# Changing a minibinder against a Bacilli AAA domain-containing protein

The target was an AAA domain-containing protein from Bacilli.

Target sequence: MEPNLKVLLVSDDEVIHNQILNAISGSYSVQLIDTGDVVREVNRDVQDIVIFVQPESDIAVESIQYIKSISPSTLVIFIAKGYDFTQLRNITKAGATEFFVYPEEHSLFVSRFPAIFQNYEIQKIKKDEIFLSFTRGRGQILSIFSGNGGSGKSNLASALAQTIKLESTAEVILIDLNLQFGGIETLLSIQSNRSIADLTPVINELNESHIRNVSQKLDTSKLDVLISPCDAEAAEIITEEFVAKLLRTCRRSFDFVVVDLPSYINSQVVTALEESDQIFYVLTPDTPALKVLKQFEELAVRLGIELPSRTSIILNKTGKENEIQEKDLKNVLRFPIAASVRFDYKGLQPFLNKGEPVRKTAKEKRLIPFAKDVKKWALSLLK

Starting binder: GGSYDPRKPLIIKFAKAAIEAAKGSDEYRDDAEEALRQSRRSYRISRDPELEEIIKELEELLS

All structures and outcomes described here came from model predictions, and none was measured in an experiment.

## The first helix and the loop leading into it

The first mutant, p.Lys13Gln, was a poorer predicted binder than the starting design. In the binder's first helix, Lys13 had rested against target Leu88, hydrogen-bonded to the Phe99 backbone and formed a salt bridge with Glu105. Glutamine still touched Leu88 and Phe99 but lost both polar links, probably because it is shorter and uncharged. Extra packing between binder Asp31 and target Arg89 did not compensate, and the starting design remained the incumbent.

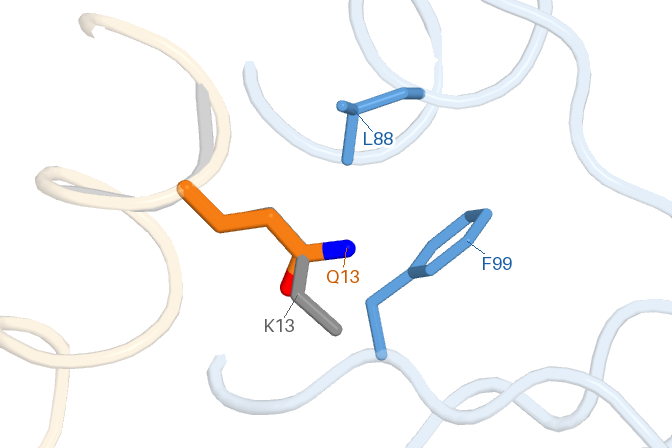
The p.Lys13Gln change near target Leu88 and Phe99, with the old side chain in gray, the new one in orange and target residues in blue. The close-ups each come from a single predicted structure, whose polar contacts are dashed; some don't hold up in repeat predictions, and the text doesn't count them.

With p.Leu10Tyr, computed binding went down sharply. Binder Leu10 had nestled among target Thr92, Ala96, Thr97, Glu98 and Phe99, where a helix runs through a loop into a strand. The mutant could not be placed reliably on the target. A long, rigid ring with a polar tip may simply not fit a recess that suits leucine.

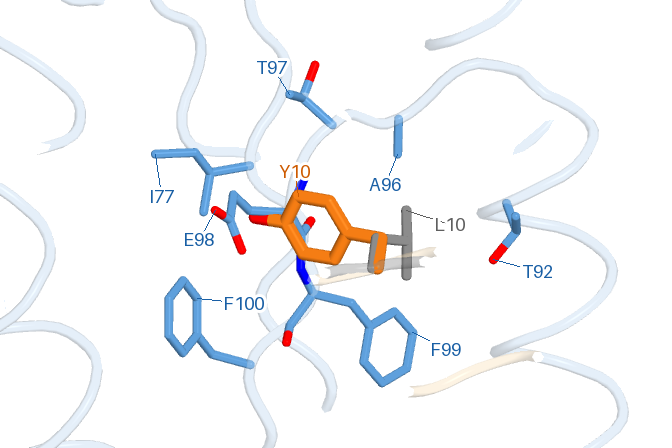
The p.Leu10Tyr mutant overlaid on the earlier pose, near target Thr92 and Ala96 through Phe100.

The p.Pro6Tyr change was predicted to diminish binding greatly. Pro6, in the binder's N-terminal loop, had only grazed target Thr97 and Glu98, yet its replacement left no trustworthy pose. Such faint contacts do not explain the loss. Perhaps proline held the loop in shape, or tyrosine was too bulky.

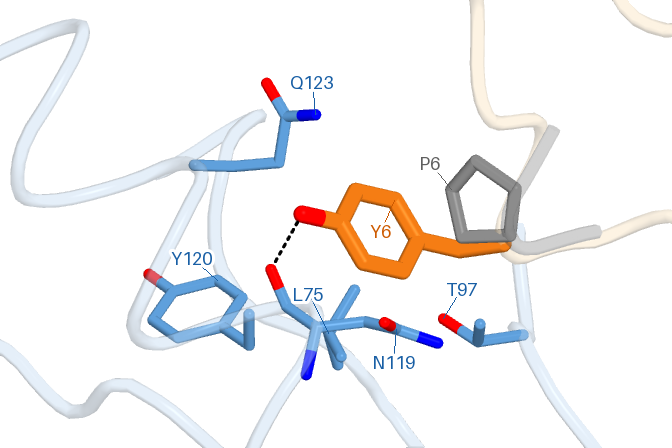
The p.Pro6Tyr change with target Leu75, Thr97, Asn119, Tyr120 and Gln123.

Next came p.Phe14Lys, which was expected to be a much weaker binder. Binder Phe14 had lain across Phe85, Leu88, Arg89 and Thr92 on a target helix, and no dependable pose emerged without it. Lysine presumably could not replace that broad nonpolar face, and it would have brought a positive charge close to Arg89.

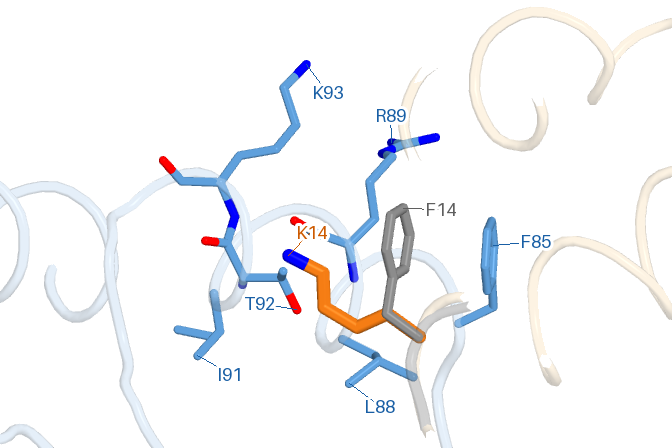
The p.Phe14Lys mutant overlaid on the earlier pose, near target Phe85, Leu88, Arg89 and Thr92.

## The two helices and the N-terminal loop

Combining p.Tyr4Lys with p.Arg44Asn gave a far poorer predicted binder. Tyr4, in the binder's N-terminal loop, had leaned on target Asn119 and Gln123, while Arg44 in the second helix had merely brushed target Val270 and Leu303. The mutant's placement was uncertain. Losing the aromatic contact seemed the likelier cause, but neither change was tested alone.

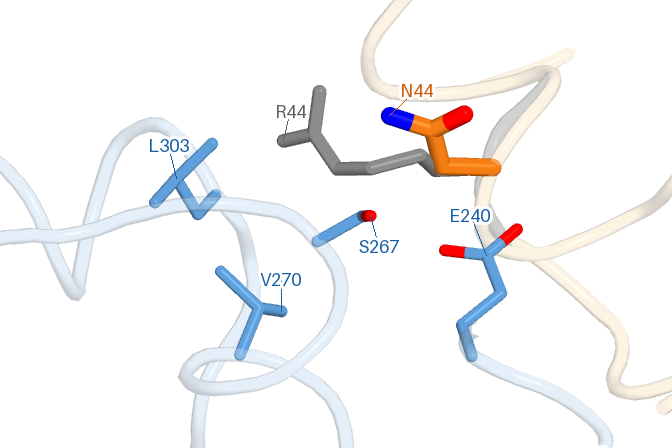
The p.Arg44Asn change overlaid on the earlier pose, near target Glu240, Ser267, Val270 and Leu303.

Computed binding also went down steeply for p.Lys13Ala together with p.Asp31Tyr. Binder Asp31, in the second helix, had touched target Phe85 and paired with the charge of Arg89. Neither alanine nor tyrosine can form a salt bridge, so the links to target Glu105 and Arg89 were both removed, which may explain why no credible pose remained. Each change's share was unknown.

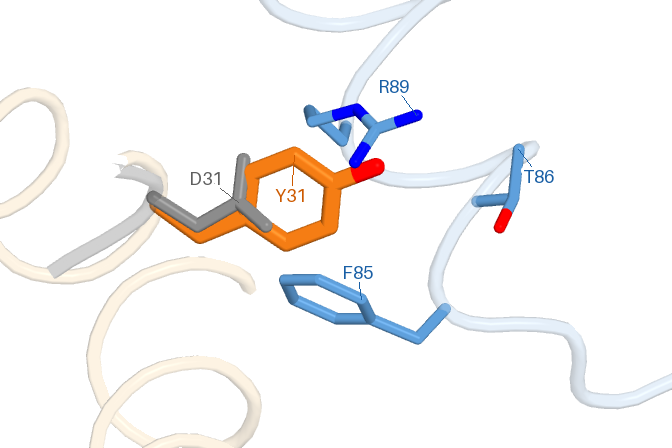
The p.Asp31Tyr change overlaid on the earlier pose, near target Phe85, Thr86 and Arg89.

## The face toward target Phe85 and Phe99

The pair p.Ala21Leu and p.Gln38Leu was predicted to boost binding, and this mutant became the incumbent. In the binder's first helix, Ala21 had hardly reached target Phe85, whereas leucine packed against the ring. Position 38, in the second helix, only skimmed target Thr92 before and after. Fuller nonpolar coverage of Phe85 was a plausible explanation, but the pose also moved, and neither change could be credited separately.

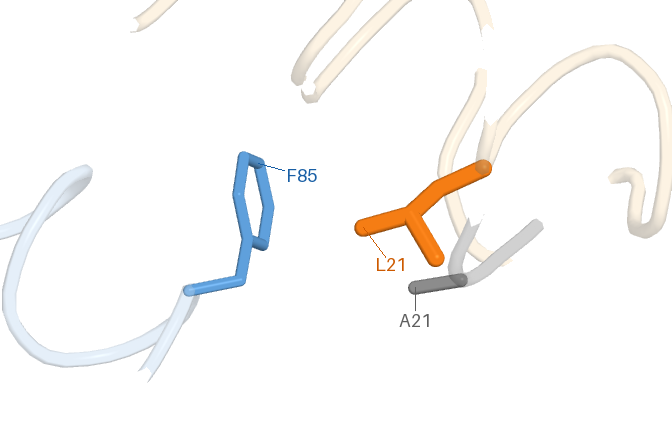
The p.Ala21Leu change beside target Phe85.

On this new background, p.Lys13Gln was again expected to be a weaker binder than the incumbent. The binder shifted, and Gln13 kept only packing against target Phe99, losing the Leu88 contact, the backbone hydrogen bond and the Glu105 salt bridge. The repeat supported the idea that this site favors lysine's reach and charge.

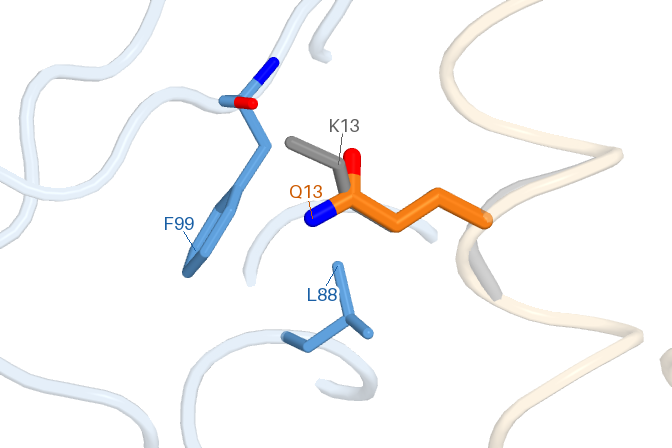
The p.Lys13Gln change near target Leu88 and Phe99, with the previous binder overlaid on the new pose.

After p.Leu21Ile, computed binding stayed about level. Isoleucine at this binder position still met target Phe85, despite a shift in pose, suggesting that either branched nonpolar side chain could serve. The incumbent kept Leu21.

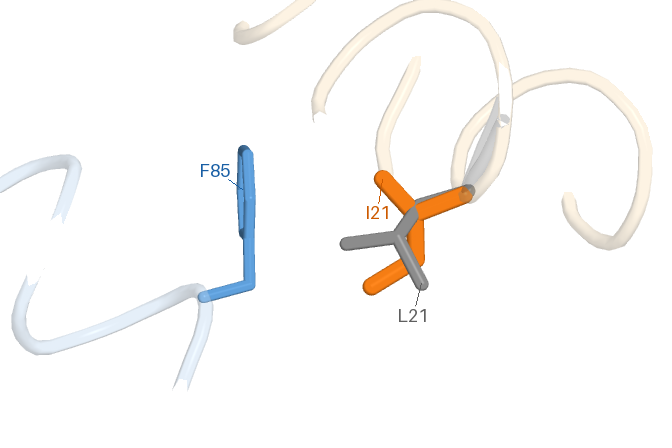
The p.Leu21Ile change beside target Phe85, with the previous binder overlaid on the new pose.

The p.Pro9Asn mutant was a better predicted binder and took over as the incumbent, retaining Leu21 and Leu38. Near the start of the binder's first helix, Pro9 had contacted target Glu98 and Arg112. Asparagine kept only Arg112, so added contacts at this position did not account for the gain. The pose moved, and a less constrained backbone or a polar side chain beside arginine may have let the helix settle more comfortably.

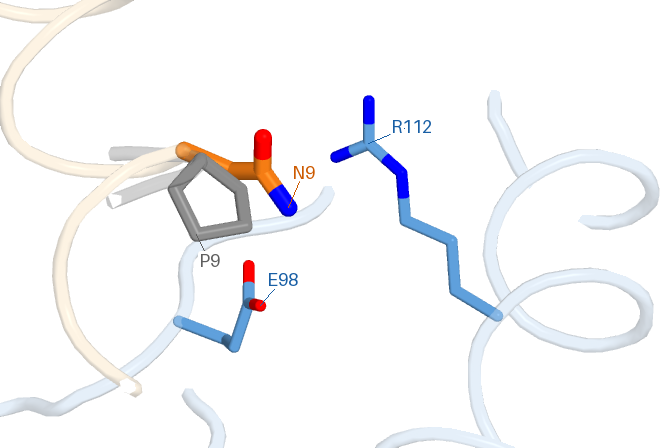
The p.Pro9Asn change with target Glu98 and Arg112.

## The second helix and the loop before it

Computed binding was essentially unchanged by p.Arg44Lys. Binder Arg44 had no consistent target partner in the incumbent, while lysine touched target Thr169. Binder Tyr4 and Pro6 also picked up target Phe131, and binder Arg41 met target Phe134. These added contacts brought no predicted benefit, and the change was not kept.

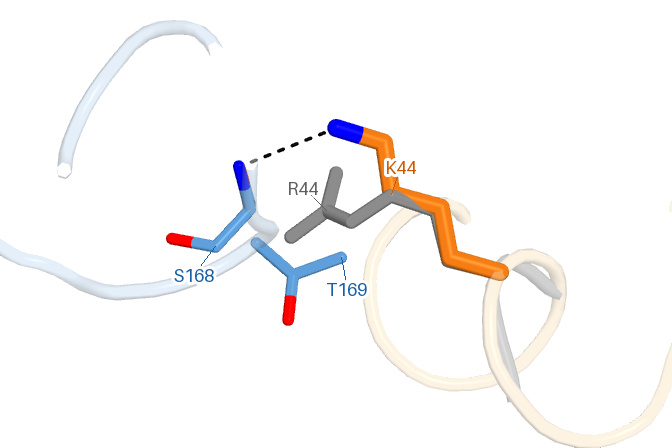
The p.Arg44Lys change near target Ser168 and Thr169, with the previous binder overlaid on the new pose.

With p.Arg44Ser, the mutant was expected to bind about as well as the incumbent. The pose shifted, but serine, like arginine, made no lasting contact with the target. On this background, binder position 44 apparently needed neither length nor charge, and Arg44 stayed.

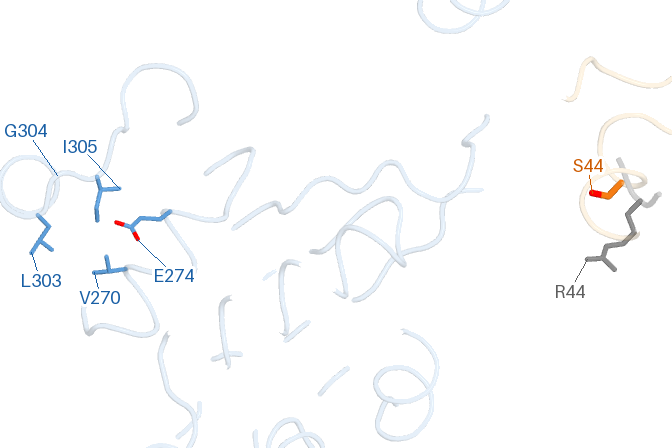
The p.Arg44Ser change with target Val270, Glu274, Leu303, Gly304 and Ile305.

Together, p.Tyr28Ile and p.Arg41Lys made computed binding go down. Tyr28, in the loop between the binder's helices, had rested on target Phe85, and isoleucine lost that contact as the pose moved. Binder position 41 had no stable partner with either side chain. The missing ring was therefore the more likely cause, although the pairing left this unproven.

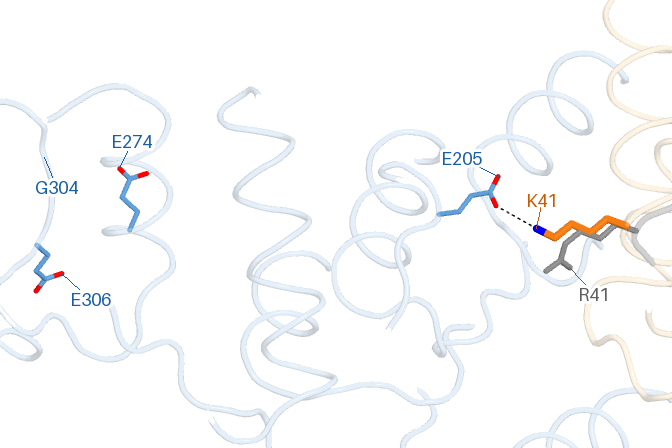
The p.Arg41Lys change with target Glu205, Glu274, Gly304 and Glu306.

## The whole interface

The best design carried p.Pro9Asn, p.Ala21Leu and p.Gln38Leu. It was a far better predicted binder than the starting design, with a confidently modelled interface.

Final binder: GGSYDPRKNLIIKFAKAAIELAKGSDEYRDDAEEALRLSRRSYRISRDPELEEIIKELEELLS

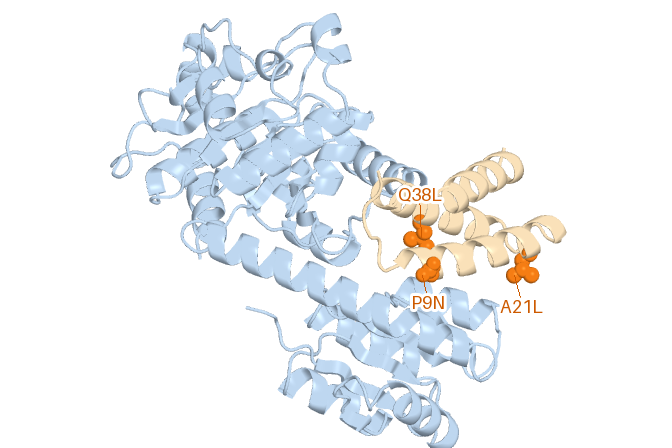
The final complex, with the target in pale blue, the binder in pale orange and side chains that differ from the start as orange spheres.

The predictions favored broad nonpolar coverage of target Phe85, supplied by binder Phe14, Ala17, Ala18, Tyr28 and leucine or isoleucine at 21. They also favored a compact aliphatic side chain, Leu10, in the recess by target Thr92 and Phe99, and asparagine over proline at binder position 9, beside target Arg112.

Among polar contacts, the best-supported was binder Lys13 reaching target Glu105 and the Phe99 backbone. Binder Asp31 paired with target Arg89, Arg7 hydrogen-bonded to the backbone of target Thr92 and Ala96, and Tyr4 lay against target Asn119, though none of these was tested alone.

The predictions argued against tyrosine at binder position 6 or 10, lysine at 14 and giving up the charge at 13, and less directly against removing the rings at 4 and 28. Binder position 44 offered no predicted gain with the side chains tried.